# Binder substitutions against a Ruminococcus thioesterase

The binder covers a surface of helices and loops where exposed hydrophobic side chains lie among charged ones. The target is a predicted Ruminococcus thioesterase involved in non-ribosomal peptide biosynthesis, possibly one domain of the full protein. All structures and binding effects described here are computed, not measured.

Target sequence: MVLFFLPHAGGSAKSYCTFKRYLPRDLKVVPMELSGRFIRSGEPLLTEVSACVADLIQTHRLLLEQEPYALFGHSMGTLLAAELIRQTRTAGLPTPRHAFMSGRCAPCDGTRMLNADHLSDEELVQFFAQGGLSTAIPDTDPELRRMLNRILCTDVRMADRFALTPEEAPFGCDITVLYGKEDHILRNVDLRGWDRFTGGKCDYFGFSGGHFFFAQHLKEICGLITERIC

Starting minibinder, 79 residues: GLSNEEKLEILREKVEKLKKVVDKMKSLEEAEEYYEELREIYIEAIELWAEVDDDKEFDNEILFPMFRIVRRINEFKAR

The two are predicted to dock like this:
Amino acid sequence: MVLFFLPHAGGSAKSYCTFKRYLPRDLKVVPMELSGRFIRSGEPLLTEVSACVADLIQTHRLLLEQEPYALFGHSMGTLLAAELIRQTRTAGLPTPRHAFMSGRCAPCDGTRMLNADHLSDEELVQFFAQGGLSTAIPDTDPELRRMLNRILCTDVRMADRFALTPEEAPFGCDITVLYGKEDHILRNVDLRGWDRFTGGKCDYFGFSGGHFFFAQHLKEICGLITERIC
Amino acid sequence: GLSNEEKLEILREKVEKLKKVVDKMKSLEEAEEYYEELREIYIEAIELWAEVDDDKEFDNEILFPMFRIVRRINEFKAR
Repeated sequence: MVLFFLPHAGGSAKSYCTFKRYLPRDLKVVPMELSGRFIRSGEPLLTEVSACVADLIQTHRLLLEQEPYALFGHSMGTLLAAELIRQTRTAGLPTPRHAFMSGRCAPCDGTRMLNADHLSDEELVQFFAQGGLSTAIPDTDPELRRMLNRILCTDVRMADRFALTPEEAPFGCDITVLYGKEDHILRNVDLRGWDRFTGGKCDYFGFSGGHFFFAQHLKEICGLITERIC
Repeated sequence: GLSNEEKLEILREKVEKLKKVVDKMKSLEEAEEYYEELREIYIEAIELWAEVDDDKEFDNEILFPMFRIVRRINEFKAR
């Protein structure tokens, strides 16, 4: 069994390695790194969710073909997961046994989360800096800071543009939705849109905390994961 | 087995060694070889990060230096 982690905007594989502390050792944890950033910064920075997912399928093709797997997506990562299910079905590849959708409403809802087209790069960085790597970088490395900020803004804008209907991507698996009860991004947003993507179960779990609530609940969240895929 | 402090020091030394050879690289073939070496170090680094308590030290000593090395390789390949 493989568990793929799909990152939030501006995220890296580092953001999800802490999950390994509380997951079974025989569960293969694979955090996905998007093209054009971090260790992959020599490759094109992609600006559409569909292009990002096509790249991730290509880079992970052997595992996707040969191993049973599940997906865990946080924020933008939920969009990557939904699109990955669409593209794997279209290509006749195996689809996941379970989808964990953290910190975002379904991409078919009419309610805009950010309306990012009306925000400057500076405003986007300020809004998301708490969850990104850019705030941890010393002022003495402005080139690295600019690179990380460019990645964040690109990701936020492409996530905000993305839409997907349940008719285009019916999931062949159950869904577990996770969210922070104090997440201001989700205020006045109906998470029940995820119900439309599966004919199976779609369960909802709220945790104390904001958009990055999972950092304070890793043990409990990993328990939920283990119960559903192990 | 090695302690997390010993693993951290080994990673730091690998990153520092790679930085030195990347500064002197002369061919696209060398650039690709250093990129693959960096990918192996990165895999070790993120696995160790899951076990350490001090994210700031790890980021400053391991991850940010690695991102700077990648930037240098990319600049070389763009010439």

The binder's second helix initially lies against target K14, C17, T18, K20, R21 and I39. Its third helix reaches target K14, F38, I39 and L144 and the acidic D141 and E143. Each candidate is compared with its parent, the best design so far. Substitutions are always in the binder, and the partners they touch are in the target.

## 1. L63→Q

L63, in the third helix, rests against target K14. With glutamine here, predicted affinity is essentially unchanged, and the parent stays. Q63 hydrogen-bonds to target S12 and K14 and touches F38, but binder D59 loses its salt bridge to K14. The gains and losses may cancel.

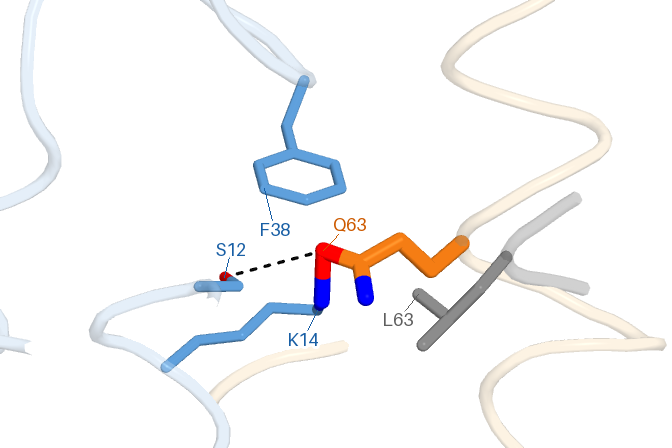
L63→Q beside target S12, K14 and F38, with the old side chain gray, the new one orange and target residues blue. These views use one predicted model apiece and draw its polar contacts as dashes; only those that persist from model to model count as bonds in the text.

## 2. W49→E/D59→G/F64→N/M66→L

W49 covers target K14, C17 and T18, and D59 pairs with K14. F64 contacts target A136, I137 and L144, while M66 grazes I39. The combination is predicted to weaken binding and is dropped. No reliable placement emerges. Removing large aromatic side chains and a salt bridge together is a plausible cause.

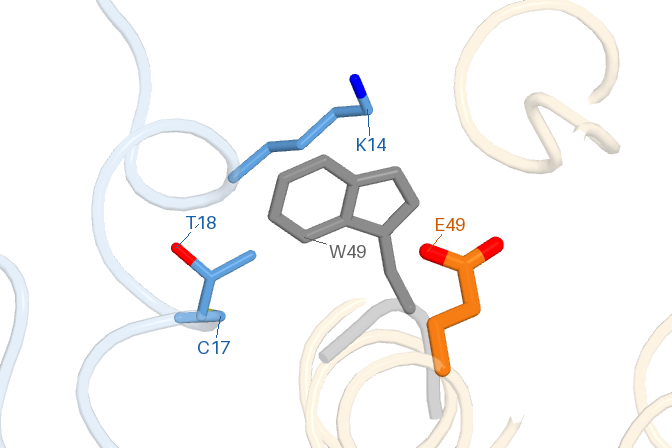
W49→E overlaid on the parent's pose, with target K14, C17 and T18.

## 3. I46→H/A50→K/F67→T/R71→K

I46 lies on target K14 and C17, and A50 touches C17 while its backbone bonds to R21. F67 contacts target F38 and L144, and R71 pairs with D141 and E143. This candidate comes out behind in the prediction and is discarded. Its position is uncertain. Polar replacements may spoil the hydrophobic packing, though no substitution is isolated.

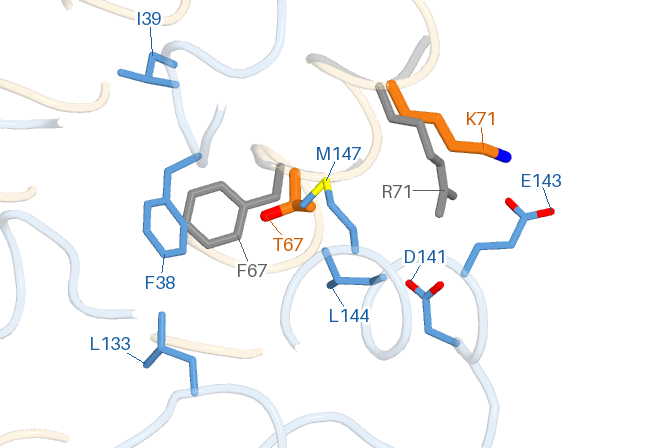
R71→K and F67→T overlaid on the parent's pose, with target F38, I39, D141, E143, L144 and M147.

## 4. R39→K/E47→K/R68→N

Binder R39 skims target I39, while E47 and R68 form salt bridges with target K20 and D141, respectively. Predicted affinity falls, leaving the parent in place. The model finds no dependable arrangement. Reversing the charge opposite K20 and removing the one opposite D141 probably reduces electrostatic attraction.

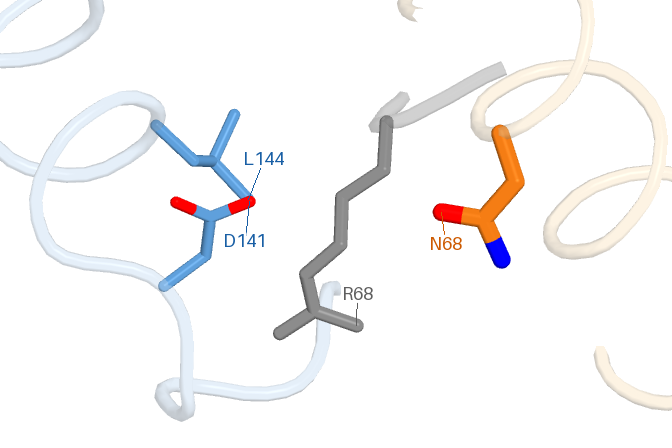
R68→N with target D141 and L144.

## 5. E40→A/W49→V/A50→Q

In the second helix, E40 has no steady partner, W49 covers target K14, C17 and T18, and A50 meets C17 and R21. Predicted affinity is much higher, and this candidate becomes the parent.

The binder shifts, with V49 against target C17 and Q50 against K20, while A40 still has no steady partner. Binder D53, in the following loop, gains a salt bridge to target R21 and both hydrogen-bonds to and rests on Y22. Binder R71 releases D141. Replacing bulky tryptophan may let the helix and loop settle more favorably, but the credit belongs to the whole set.

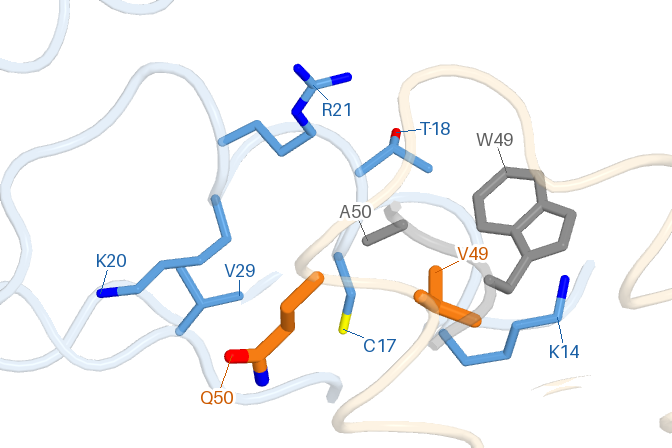
W49→V and A50→Q with target K14, C17, T18, K20, R21 and V29.

## 6. Y42→R/E51→R/R71→Q

Binder Y42 leans on target I39, and E51 brushes R21. R71 pairs with target E143 and touches M147. The candidate scores far below the parent in the prediction and is set aside. No trustworthy complex results. Added arginines near the basic part of the target may be repelled, and Y42's aromatic ring is gone.

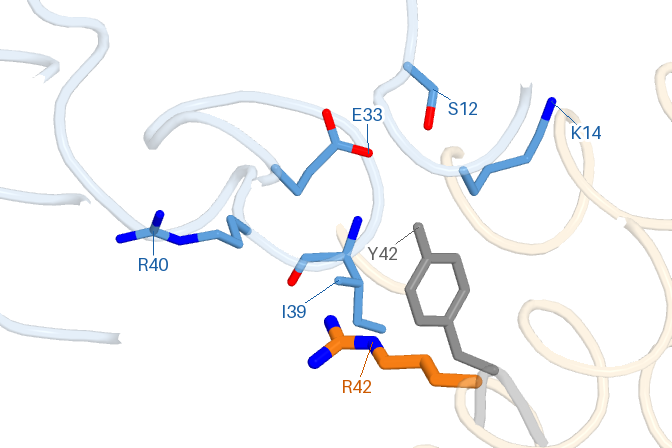
Y42→R overlaid on the parent's pose, with target S12, K14, E33, I39 and R40.

## 7. L38→P/R39→K/E51→K/F67→M

Binder L38 grazes target I39, R39 rests on it, and E51 brushes R21. F67 sits among target F38, S41, L144, M147, L148 and I151. Predicted affinity drops sharply, so the parent stays. The binding geometry is unresolved. Proline may disrupt the second helix, and flexible methionine may fill the hydrophobic pocket less well than phenylalanine.

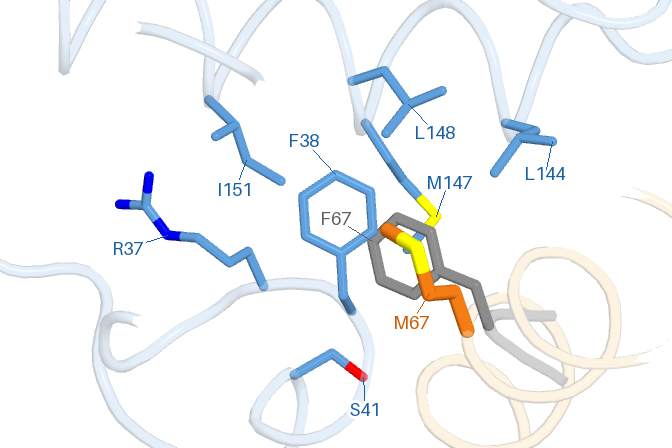
F67→M with target R37, F38, S41, L144, M147, L148 and I151.

## 8. F58→M/D59→G/F67→Y

F58 lies against target K14, D59 pairs with its charge, and F67 occupies the pocket beside target F38. These changes are predicted to weaken binding greatly and are not kept. Placement is unreliable. Glycine removes a salt bridge and may loosen the third helix, while tyrosine may bury a hydroxyl among nonpolar groups.

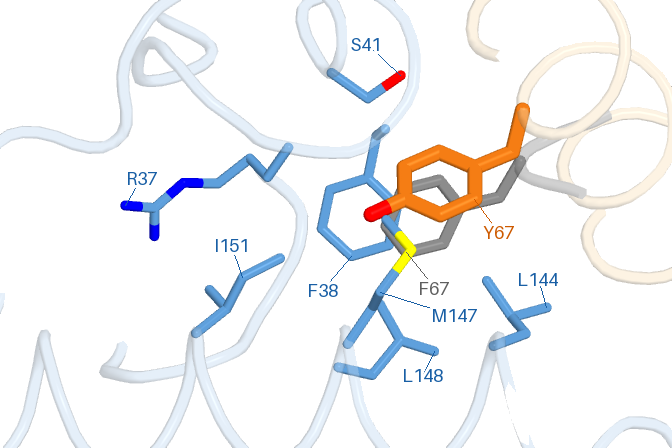
F67→Y with target R37, F38, S41, L144, M147, L148 and I151.

## 9. V49→E/Q50→W/F64→L

V49 contacts target C17, Q50 contacts K20, and F64 lies on P138, L144 and L148. Predicted affinity is far lower, and the parent is retained. The binder moves, leaving E49 and W50 without steady partners and L64 against target D141 and L144. Binder D53 loses its salt bridge to R21 and hydrogen bond to Y22. Disengagement of this end of the helix probably contributes.

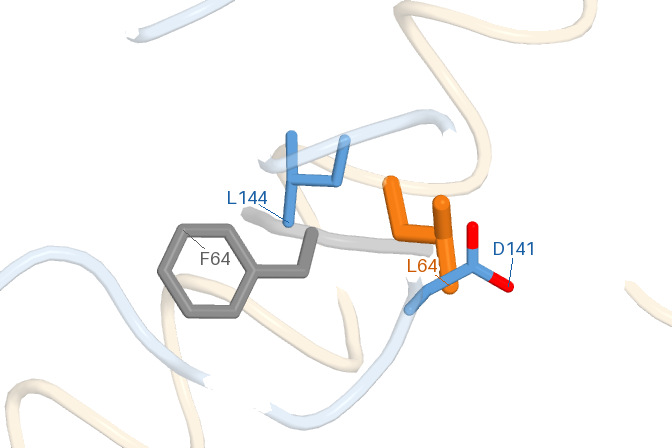
F64→L with target D141 and L144, the parent overlaid on the candidate's pose.

## 10. V52→I

V52, in the loop after the second helix, only lightly touches target T18 and R21. The candidate comes out far behind in the prediction and is dropped. I52 still grazes R21, but binder D53 leaves target Y22, and binder D55 loses a hydrogen bond to S15. In this setting, the extra carbon may disturb the loop's fit.

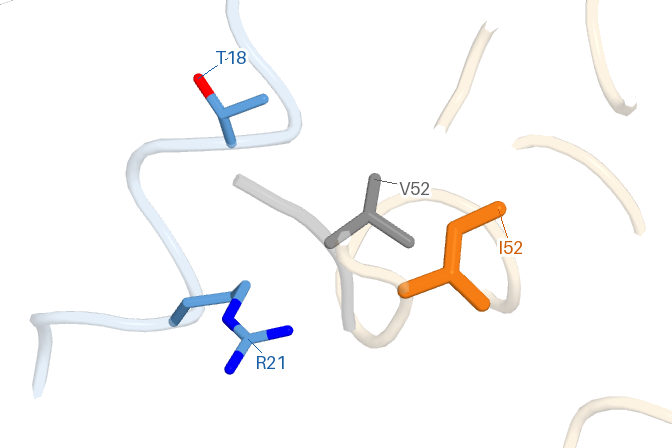
V52→I with target T18 and R21.

## 11. Y35→F/L63→V/R71→L

Y35 hydrogen-bonds to the backbone of target I39, and L63 contacts K14 and F38. R71 meets target E143 and M147. Predicted affinity falls steeply, and the parent stands.

F35 lacks the hydroxyl for the backbone bond. V63 keeps its partners, and L71 keeps M147 while binder R68 takes up E143. The loop again loses its bonds to target Y22 and S15. These missing polar contacts may account for the decline.

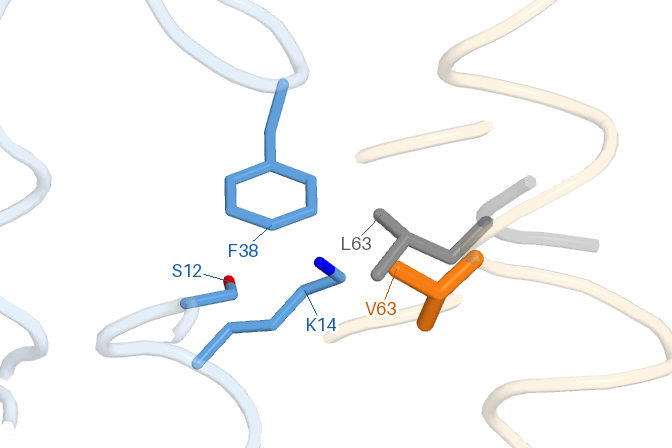
L63→V with target S12, K14 and F38.

## 12. R71→K

R71, in the third helix, forms a salt bridge with target E143 and lies against M147. Lysine is predicted to strengthen binding and is carried forward. K71 keeps M147 but gives up the salt bridge, while binder R68 gains contact with E143 and Y35 with I39.

The slimmer side chain may let its neighbors settle, although the contacts do not clearly explain the gain. This result also suggests that lysine was not the main problem in candidate 3.

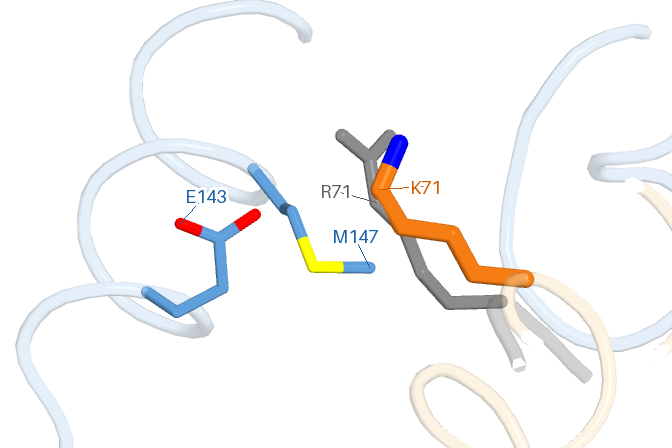
R71→K with target E143 and M147.

## 13. V52→I

In the parent carrying K71, V52 still just brushes target T18 and R21. Predicted affinity with isoleucine is much lower, so valine stays. The binder shifts, and the I52 backbone bonds to target R21, while binder Y35 and R39 reach target E43. Binder D53 again loses Y22, and the new contacts apparently fail to compensate.

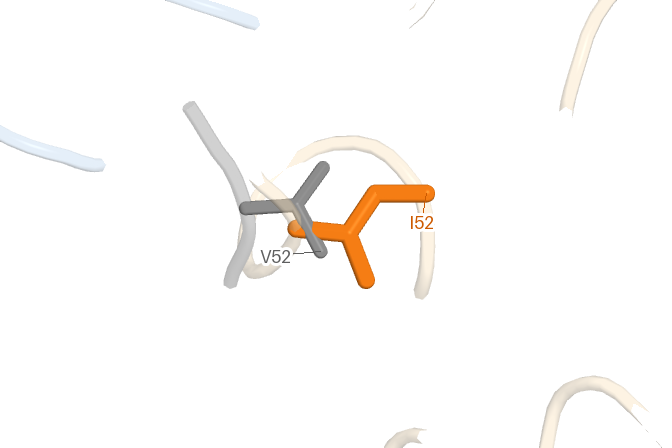
V52→I, with the parent overlaid on the candidate's pose.

## 14. V49→A

V49 now rests on target K14, C17 and T18. Alanine is predicted to weaken binding substantially and is not adopted. A49 reaches only K14, and binder D53 separates from Y22. Alanine is probably too small to cover this patch. Together with candidate 5, this suggests a preference for an intermediate hydrophobic side chain.

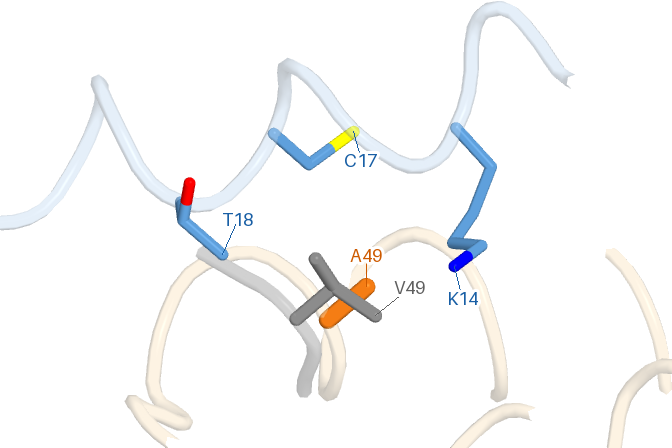
V49→A with target K14, C17 and T18.

## 15. M66→I

M66, in the third helix, lies against target I39. The candidate scores well below the parent in the prediction and is discarded. I66 hardly reaches I39. Binder N74 gains a hydrogen bond to target S41, but binder Y42 and D53 lose theirs to E33 and Y22. The shorter, branched side chain may leave a gap in this parent.

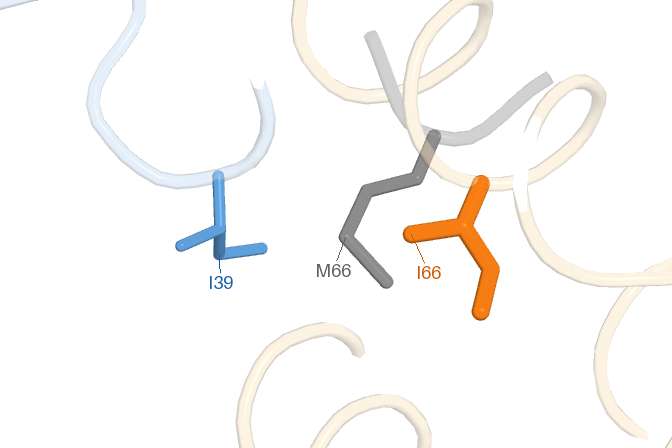
M66→I with target I39.

## 16. L38→R/E51→P/D53→S

Binder L38 and E51 skim target I39 and R21, respectively, while D53 engages R21 and Y22. Predicted affinity falls a long way, and the parent remains. No convincing orientation is found. Serine cannot form the salt bridge, and proline may distort the helix end leading into the loop.

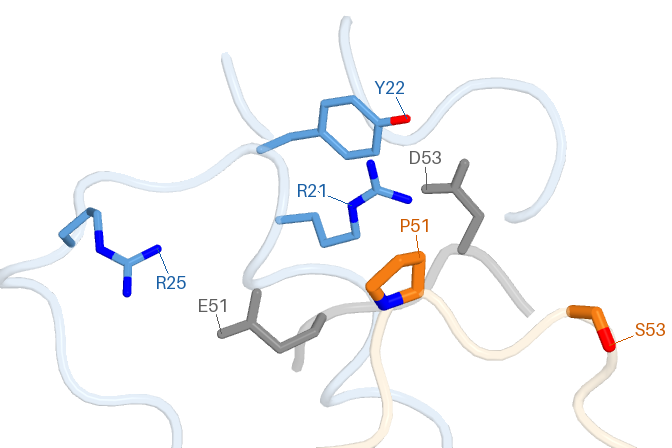
D53→S and E51→P overlaid on the parent's pose, with target R21, Y22 and R25.

## 17. V52→I/M66→I/N74→F/E75→D

V52 brushes target T18 and R21, and M66 rests on I39. Late in the third helix, N74 grazes target S41 and G42, while E75 has no steady partner. Predicted affinity rises, and all four substitutions are kept.

F74 lies against target G42, whose lack of a side chain leaves backbone accessible to a flat ring. I52 and I66 touch the target only lightly, and D75 has no steady partner. Binder V70 gains contact with S41, and D53 retains R21 and Y22.

Each isoleucine alone lowers predicted affinity sharply, so their effects depend on context. The new ring may help hold the binder in position, but no candidate tests it separately.

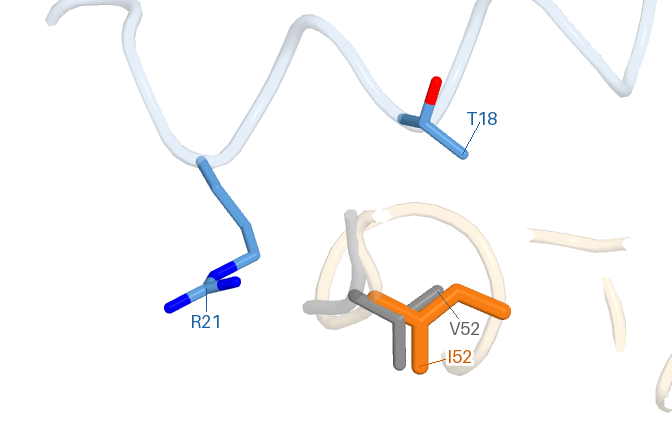
V52→I with target T18 and R21.

## Final design and target preferences

Candidate 17 is the best design overall, with a confidently modelled interface and a predicted affinity far above that of the start. It carries E40→A/W49→V/A50→Q/V52→I/M66→I/R71→K/N74→F/E75→D.

Final sequence: GLSNEEKLEILREKVEKLKKVVDKMKSLEEAEEYYEELRAIYIEAIELVQEIDDDKEFDNEILFPIFRIVKRIFDFKAR

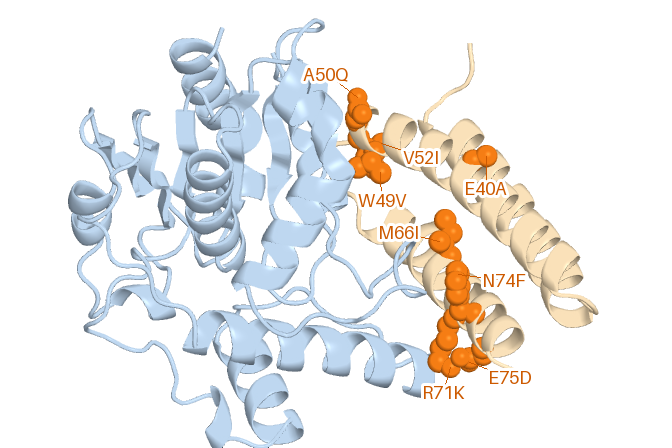
The final complex, with the target pale blue, the binder pale orange and side chains that differ from the start as orange spheres.

The predictions favor a hydrophobic center, with binder F64 and F67 against target F38, L144, M147, L148 and I151. Every candidate replacing either ring has lower predicted affinity, though always with other substitutions present. Target I39 is covered by binder L38, R39, Y42 and V70, and its backbone bonds to the Y35 hydroxyl. Binder F74 extends the interface over G42.

On the basic side, the predictions favor a modest hydrophobic residue, binder V49, over target K14 and C17, with Q50 beside K20. Acidic binder residues complement this region: D55 and D59 pair with K14, and D53 engages R21 and Y22. Loss of the hydrogen bond to Y22 repeatedly accompanies large predicted declines. On the acidic side, binder R68 pairs with D141 and E143, and lysine is favored over arginine at position 71, against M147.

The predictions disfavor alanine at binder position 49 and isoleucine introduced alone at 52 or 66. With less certainty, because the changes come in groups, they also disfavor helix-breaking proline or glycine, loss of the acidic contacts, and extra positive charge near target K14 and R21.